Tuning an antibody Fv against PaaI

The target is the bacterial aromatic compound degradation protein PaaI: MTDTAATEMIHGLVPLSVTLGITADAAGPDEVVLSLDWAESLTTGGGVLHGGIVMALADTSGAVCAFLNLPEGAGGTTTIESKTNFFAATRSGTVKAHSRPLHVGRRVIVVETEIRGDNGKLAAKTIQSQAVL

The starting antibody Fv, numbered sequentially along each chain, is: VH: EVQLVQSGAEVKKPGESLKISCKGSGYGFYASYIGWVRQMPGKGLEWMGLIMIFIGRREYSPSFQGQVTISADKSITTAYLQWSSLKASDTAMYYCARSKGFWFLPLDSWGQGTLVTVSS VL: DIVMTQTPLSSPVTLGQPASISCRSSQSLEILIGLNGVSWLQQRPGQPPRLLIYEAYTRFSGVPDRFSGSGAGTDFTLKISRVEAEDVGVYYCMQDRVVPKTFGGGTKVEIK

Backbone model:
């Protein structure tokens, strides 16, 4: 269920999201939900969605989530670190990144992102830390 | 590229209300902060405040907190600056300007300005 | 608020000669090592301001290479290598490090 305004926001903030065909289902301080369709051009050999593409989706989703939680007066956010654990391969359909804040501080925002395929099963999980600038 | 088109010049009397507009066009408006800048006759630039278009969050310079209201209607891609009661000292040129991105929010697009004249 | 102190107030320059404008901030504008939240704006007579330089050094799209920025921390400089007639106007530095943004007082560049 695509949110057109949220998608235009993501595309404006992250040009890579246009290149990868990322769309937004929701974007707010409590949750960001992004979608990416499997495509042959985004795979490893053997038809599995490339782990780097999954990481790009998660990074985009989590960075936007942190940005929407930016404290008053702050100059912006940037990524300190991001770690992804992979649990299942994606060979077709759509993956969704579901991001939510785990910690919103004056200096650091920590975001958790769950990547799920069409079957609803967890395919990957990312934890990332964002500096508040 | 976003273009910002502001509403036309205004001539007002002290005590009157006023709402001026800044309409954005082009791709990426929802990713934008829209800021307002005052330039009094013969003077430099003063930052008034901003609005983050997508979620409607506002931040004001302390000098302008409580003096003006910044708002937006994202359905028509328009930001607003308004006064409930104008003073002669509000006579100035008012610019809107856009920034976007996660950090380093330069004002990379500027409206043409709205001249507000407040006189008896 | 971060105070931006800009010098000189006026810079009359012979056509074709260089101009240099200084800006000093009351606090460091360093965001990350090598990255500083400073912009330079040009306001030609009767026109809105326009962005020339951001992040202290980076020319905005369409800005001629005779404009360059330098500096770090609290001290920043805008240089025009060879002033042309179209460069007449008022130049402002602005800090992008925090909100509220703040401007320098402006430098008027004019042909003498």
């Amino acid at each position: 269920m695509t949110d057109t305004a949220a998608t235009e926001m993501i595309h404006g903030l992250v040009p890579l999201s246009v290149t990868l065909g990322i769309t937004a289902d929701a974007a707010g301080p409590d949750e960001v939900v992004l979608s990416l369709d499997w495509a042959e051009s985004l795979t490893t050999g053997g038809g599995v969605l490339h782990g780097g593409i999954v990481m790009a989706l998660a990074d985009t989703s989590g960075a936007v989530c942190a940005f929407l939680n930016l404290p008053e007066g702050a100059g912006g956010t940037t990524t300190i670190e991001s770690k992804t654990n992979f649990f299942a391969a994606t060979r077709s359909g759509t993956v969704k990144a579901h991001s939510r804040p785990l910690h919103v501080g004056r200096r650091v925002i920590v975001v958790e992102t769950e990547i799920r395929g069409d079957n609803g099963k967890l395919a990957a999980k990312t934890i990332q830390s964002q500096a508040v600038l | 590229e976003v273009q910002l088109v502001q509403s036309g010049a205004e001539v007002k009397k002290p005590g009157e209300s006023l709402k001026i507009s800044c309409k954005g066009s082009g791709y990426g408006f929802y990713a934008s902060y829209i800021g307002w800048v005052r330039q009094m006759p013969g003077k430099g630039l003063e930052w008034m405040g901003l609005i983050m278009i997508f979620i409607g969050r506002r931040e004001y310079s302390p000098s302008f907190q409580g003096q003006v209201t910044i708002s937006a209607d994202k359905s028509i891609t328009t930001a607003y600056l308004q006064w409930s009661s104008l003073k002669a000292s509000d006579t100035a040129m008012y610019y809107c300007a856009r920034s976007k991105g996660f950090w380093f929010l330069p004002l990379d697009s500027w409206g043409q300005g709205t001249l507000v004249t407040v006189s008896s | 608020d971060i105070v931006m102190t800009q010098t000189p107030l006026s810079s009359p320059v012979t056509l074709g000669q260089p101009a240099s404008i200084s800006c000093r901030s009351s606090q460091s504008l360093e965001i990350l090592i090598g990255l500083n939240g400073v912009s330079w704006l040009q306001q030609r007579p009767g026109q809105p301001p326009r962005l020339l330089i951001y992040e202290a050094y980076t020319r905005f799209s369409g800005v001629p290479d005779r404009f360059s920025g330098s500096g770090a921390g609290t001290d920043f400089t805008l240089k025009i290598s060879r002033v042309e007639a179209e460069d007449v106007g008022v130049y402002y530095c602005m800090q992008d490090r925090v909100v509220p943004k703040t401007f320098g007082g402006g430098t008027k560049v004019e042909i003498k």

All structures and outcomes described here are predictions from a structural model, plausible but untested by experiment.

What does heavy-chain F102M, which trades a ring in CDR-H3 for a flexible side chain, do to the starting design?

Prediction: The mutant ranks far lower. Heavy-chain F102 rests against a hydrophobic patch formed by target L13, V14, A63, V64 and F67, and makes a backbone-to-backbone hydrogen bond with target T77. With methionine as the only change, the antibody cannot be placed reliably. The ring's fit seems to matter in these surroundings, though there are no new contacts to compare.

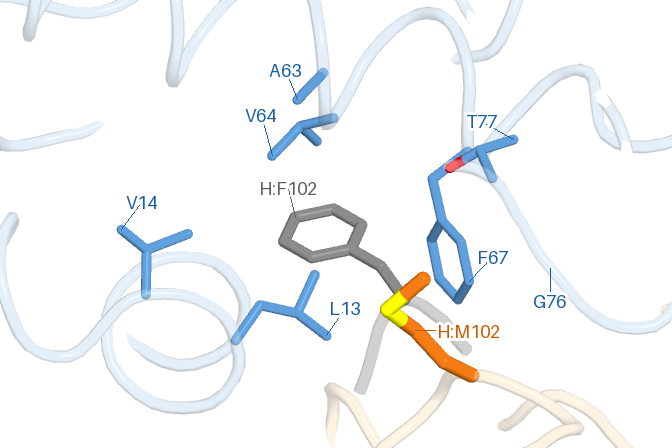
Heavy-chain F102M, laid onto the earlier pose near target L13, V14, A63, V64 and F67, with the old side chain gray, the new one orange and target residues blue. Dashes in these pictures mark polar contacts in a single prediction; some don't hold up in repeat predictions, and the text doesn't count them.

How does heavy-chain Y33I/E59S/G101L fare together with light-chain R97G?

Prediction: It comes out far behind. Originally, heavy-chain Y33 lies against target F67, and heavy-chain G101 grazes target L13 and F67. Heavy-chain E59 and light-chain R97 hydrogen-bond to the target backbone at G73 and L133, respectively. The mutant has no dependable pose. Lost polar contacts or crowding at the former glycine could each be responsible.

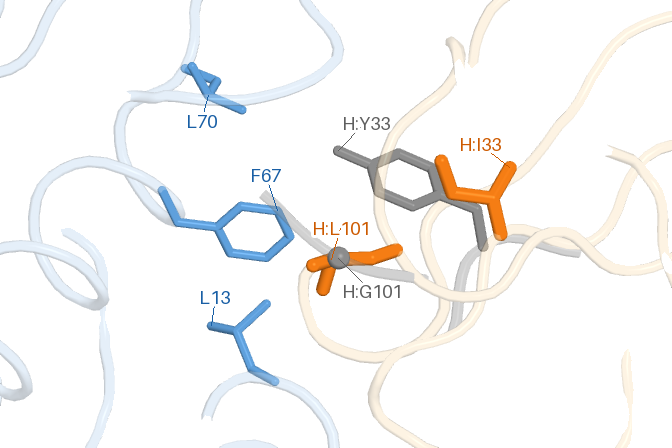
Heavy-chain Y33I/G101L with target L13, F67 and L70.

What happens with heavy-chain F102L, a branched hydrophobic replacement?

Prediction: Predicted binding is greatly reduced. Leucine still reaches target L13 and F67, but loses V14, A63, V64 and the backbone bond to T77. Neighbouring heavy-chain W103 also loses target L133. Hydrophobic character alone is apparently not enough, and the side chain needs the shape or reach to cover the patch.

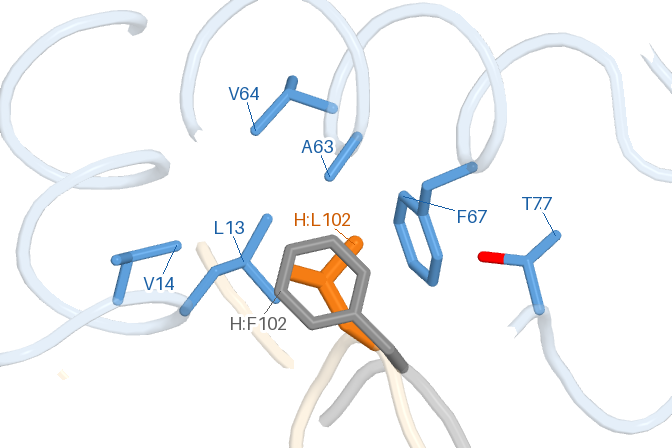
Heavy-chain F102L with target L13, V14, A63, V64, F67 and T77.

Where does heavy-chain Y30R/R57Q rank?

Prediction: Far lower than the starting design. Heavy-chain Y30 in CDR-H1 lies along target helix residues A5, E8 and M9, while heavy-chain R57 in CDR-H2 hydrogen-bonds to the backbone of target L70. The mutant's placement is uncertain. Arginine may suit the partly nonpolar helix face poorly despite the nearby glutamate, or glutamine may be too short to keep the bond.

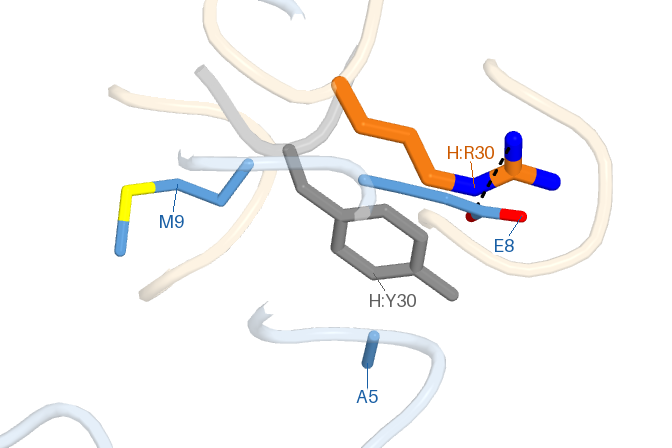
Heavy-chain Y30R with target A5, E8 and M9.

What if heavy-chain F102S/W103T puts small polar residues into CDR-H3?

Prediction: This mutant is far inferior by the score. It gives up both the ring on the hydrophobic patch and the tryptophan that meets target G76 and L133, and no convincing complex emerges. Serine probably covers too little of the patch, although its effect cannot be separated from that of threonine.

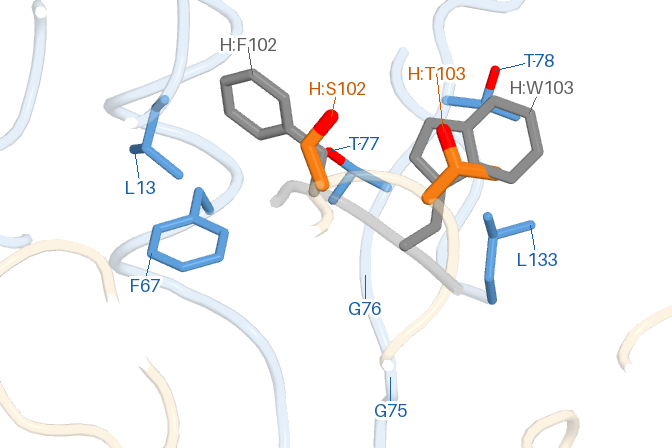
Heavy-chain F102S/W103T with target L13, F67, G76, T77 and L133.

How does heavy-chain A31Q/F54Y compare with the starting design?

Prediction: It falls far behind. Heavy-chain A31 sits close against target M9, G12 and L13, and heavy-chain F54 touches target A5, A6, M9 and A27. A space suited to alanine may not admit the longer, polar glutamine, but without a reliable pose this pair does not establish which mutation is at fault.

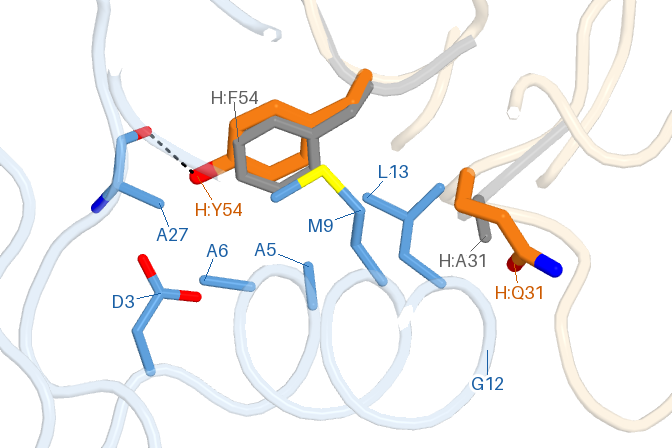
Heavy-chain A31Q/F54Y with target A5, A6, M9, G12, L13 and A27.

And what about heavy-chain Y30L/F54Y?

Prediction: Predicted binding is improved, and both mutations are carried forward. Leucine keeps the old tyrosine's contacts with target A5, E8 and M9. Heavy-chain Y54 preserves the ring's packing and adds a hydrogen bond to the backbone of target A27. That bond is a plausible source of the gain, though leucine may contribute. The result also makes heavy-chain A31Q the likelier problem in the previous mutant.

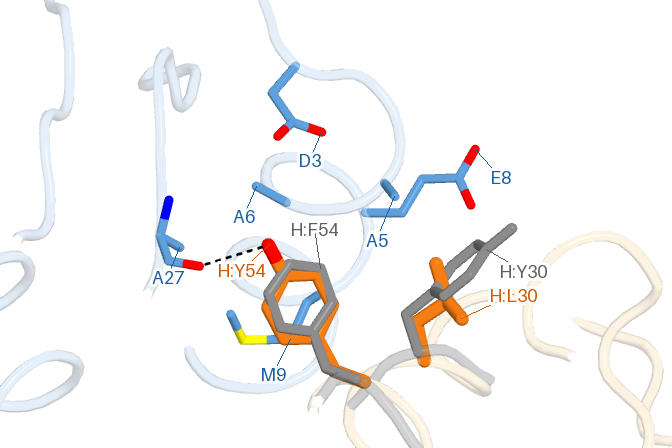
Heavy-chain Y30L/F54Y with target A5, A6, E8, M9 and A27.

What does heavy-chain M52I/L105T do to the best design so far?

Prediction: The mutant ranks lower and is set aside. Isoleucine touches target F67 just as methionine does, and neither residue at heavy-chain 105 has a lasting target contact. Elsewhere, heavy-chain F104 gains target L133 while heavy-chain L30 loses target E8. These small shifts do not clearly explain the decline.

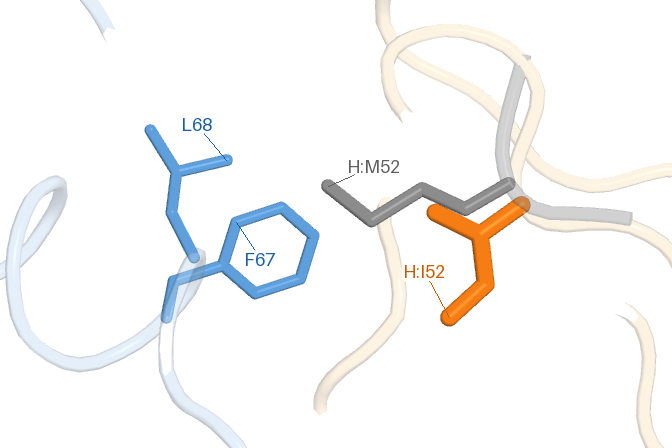
Heavy-chain M52I with target F67 and L68.

How does heavy-chain L30D/G101Y perform with light-chain L32N/R97T?

Prediction: It is far inferior by the score. No trustworthy pose is found, so only the old contacts offer clues. Aspartate would put a negative charge near target E8, and tyrosine adds bulk where glycine skims target L13. Light-chain L32 only brushes target T78 and L133, but shortening light-chain R97 could break its bond to the backbone of that same L133.

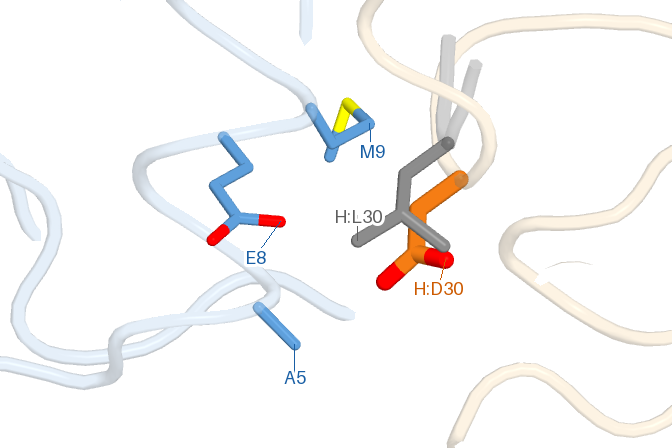
Heavy-chain L30D, laid onto the earlier pose beside target A5, E8 and M9.

What is the effect of light-chain V99A in CDR-L3?

Prediction: Predicted binding is essentially unchanged, and valine stays. Either residue lies against target G73, suggesting that valine's extra methyl groups add little there. Heavy-chain F104 picks up contact with target L133, to no evident benefit.

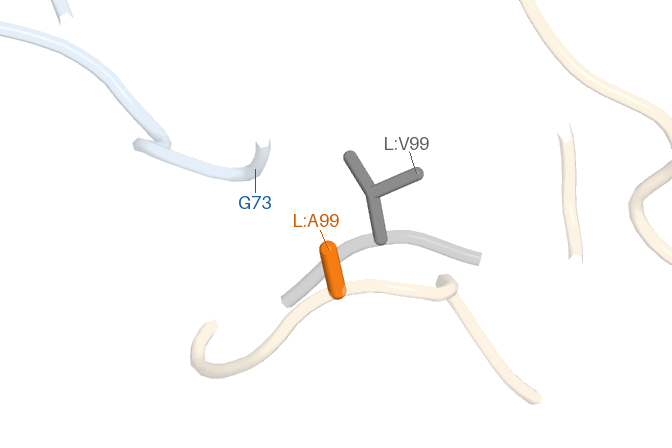
Light-chain V99A with target G73.

What follows from heavy-chain Y33R, which exchanges a CDR-H1 ring for a long, charged side chain?

Prediction: The mutant comes out ahead and becomes the best design so far. Arginine retains tyrosine's contact with target F67 and adds a hydrogen bond to the backbone of target G75. Its nonpolar stem and hydrogen-donating tip seem well suited to this meeting of helix and loop. The gain belongs to this one mutation, and comes even though light-chain R97 loses its bond to target L133.

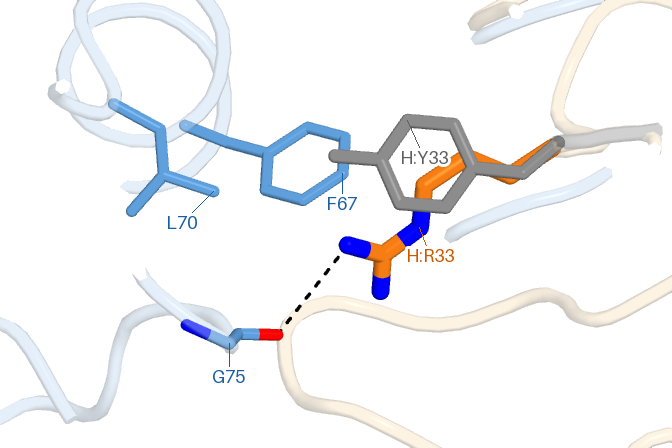
Heavy-chain Y33R with target F67, L70 and G75.

Where does heavy-chain R33V/G101I/F102H/F104W land?

Prediction: Far behind the best design so far. Valine loses arginine's contacts with target F67 and G75. Histidine touches target F67 and G76, but gives up the rest of the hydrophobic patch and the bond to T77. Light-chain V99 also leaves target G73. In return, isoleucine settles against target L13 and F67, and heavy-chain W103 gains target A74 and G75, with a backbone bond to the latter. Heavy-chain 104 keeps touching target G75. The added contacts apparently cannot make up for the losses.

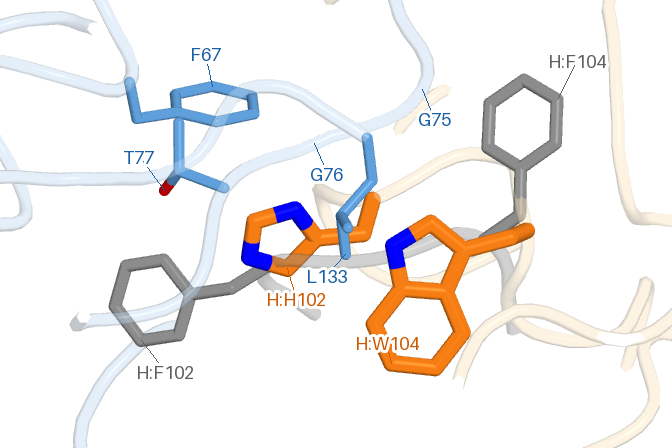
Heavy-chain F102H/F104W, with the old binder laid onto the new pose, near target F67, G75, G76, T77 and L133.

How does heavy-chain G28Y/L30H/R57Y/F102Y compare?

Prediction: Predicted binding is sharply reduced. Beforehand, the backbone of heavy-chain G28 bonds to target E8, heavy-chain L30 lies on the same helix, and heavy-chain R57 bonds to the backbone of target L70 and P71. Afterwards, the model cannot settle on a complex. Any of these contacts could be disturbed, and a hydroxyl at heavy-chain 102 may be costly to bury in the hydrophobic patch.

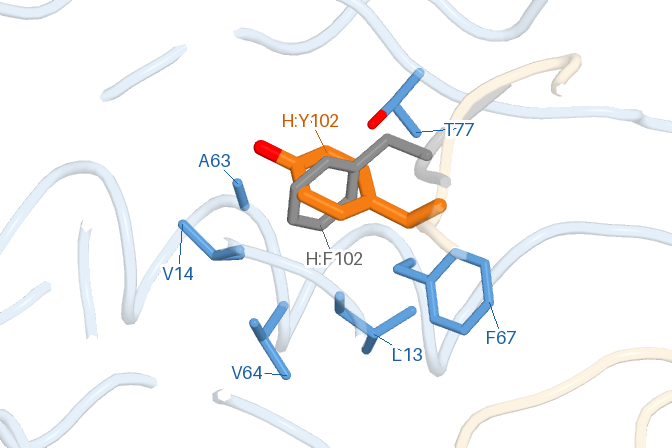
Heavy-chain F102Y with target L13, V14, A63, V64, F67 and T77.

What happens when heavy-chain M52F/I55L/F102M/W103L changes CDR-H2 and CDR-H3 together?

Prediction: This mutant is superior by the score, and all its mutations are kept. Heavy-chain F52 holds on to target F67 and extends to L68, while heavy-chain 55 moves from target P29 to L68 as well. Heavy-chain M102 loses target V14 but keeps L13, A63, V64, F67 and the backbone bond to T77. Heavy-chain L103 only skims target T77, T78 and L133, where tryptophan lay against G76, T78 and L133.

Heavy-chain F102M alone ranks far lower in the starting design, so its effect depends on context. Added hydrophobic packing on target L68, or a smaller neighbour in CDR-H3, may make methionine workable, as may the mutations kept earlier. None can be credited individually.

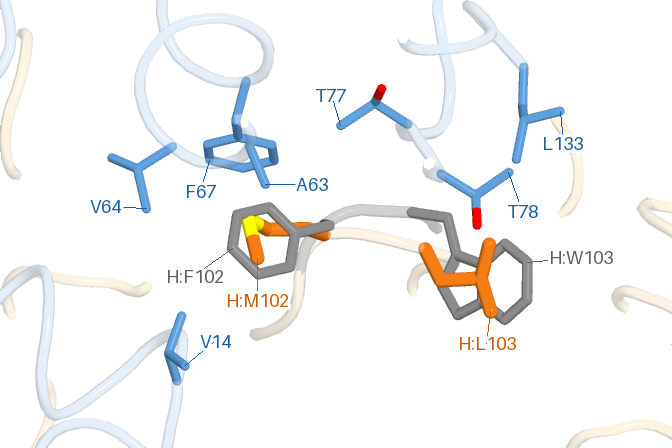
Heavy-chain F102M/W103L with target V14, A63, V64, F67, T77, T78 and L133.

What does heavy-chain L105F do?

Prediction: It ranks about level with the best design so far, and leucine stays. The ring reaches target G75 and G76, where leucine has no lasting contact, but heavy-chain R33 loses its hydrogen bond to target G75. The gain and loss may cancel.

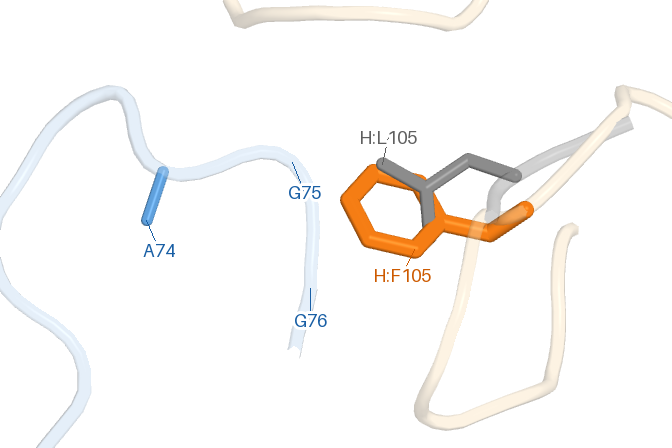
Heavy-chain L105F with target A74, G75 and G76.

The best design overall carries heavy-chain Y30L/Y33R/M52F/F54Y/I55L/F102M/W103L and an unchanged light chain. It ranks far higher than the start, and its interface is predicted with confidence.

Its sequence is: VH: EVQLVQSGAEVKKPGESLKISCKGSGYGFLASRIGWVRQMPGKGLEWMGLIFIYLGRREYSPSFQGQVTISADKSITTAYLQWSSLKASDTAMYYCARSKGMLFLPLDSWGQGTLVTVSS VL: DIVMTQTPLSSPVTLGQPASISCRSSQSLEILIGLNGVSWLQQRPGQPPRLLIYEAYTRFSGVPDRFSGSGAGTDFTLKISRVEAEDVGVYYCMQDRVVPKTFGGGTKVEIK

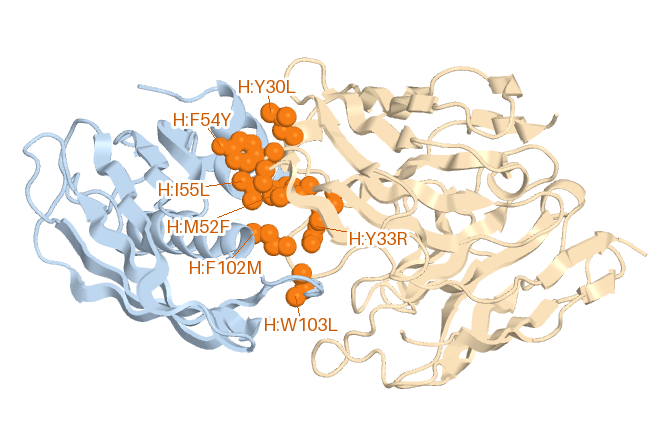
The final complex, with the target pale blue, the antibody pale orange and side chains that differ from the start as orange spheres.

Against PaaI, the predictions favor hydrophobic cover on the helices, bordered by hydrogen bonds to the target backbone. Heavy-chain 102 should span target L13, A63, V64 and F67 while keeping its backbone bond to T77. Phenylalanine does this, as does methionine in the final setting, where heavy-chain F52 and L55 cover target L68 and a large ring at heavy-chain 103 is dispensable. Along the target's first helix, the favored combination is leucine at heavy-chain 30, a small alanine at 31 and a tyrosine at 54 that bonds to target A27.

Around this core, the predictions favor long polar side chains that reach the target backbone: heavy-chain R33 to target G75, heavy-chain R57 to target L70 and P71, and heavy-chain E59 to target G73. Light-chain R97 again bonds to target L133 in the final model, with light-chain I31 packed alongside. Of these, only heavy-chain R33 is supported by a single mutation. Light-chain 99 accepts valine or alanine.

The predictions argue against leucine at heavy-chain 102, and against methionine there without supporting changes. More tentatively, since these appear only in combinations, they disfavor polar residues at heavy-chain 102, bulk at heavy-chain 31 or 101, and charge at heavy-chain 30.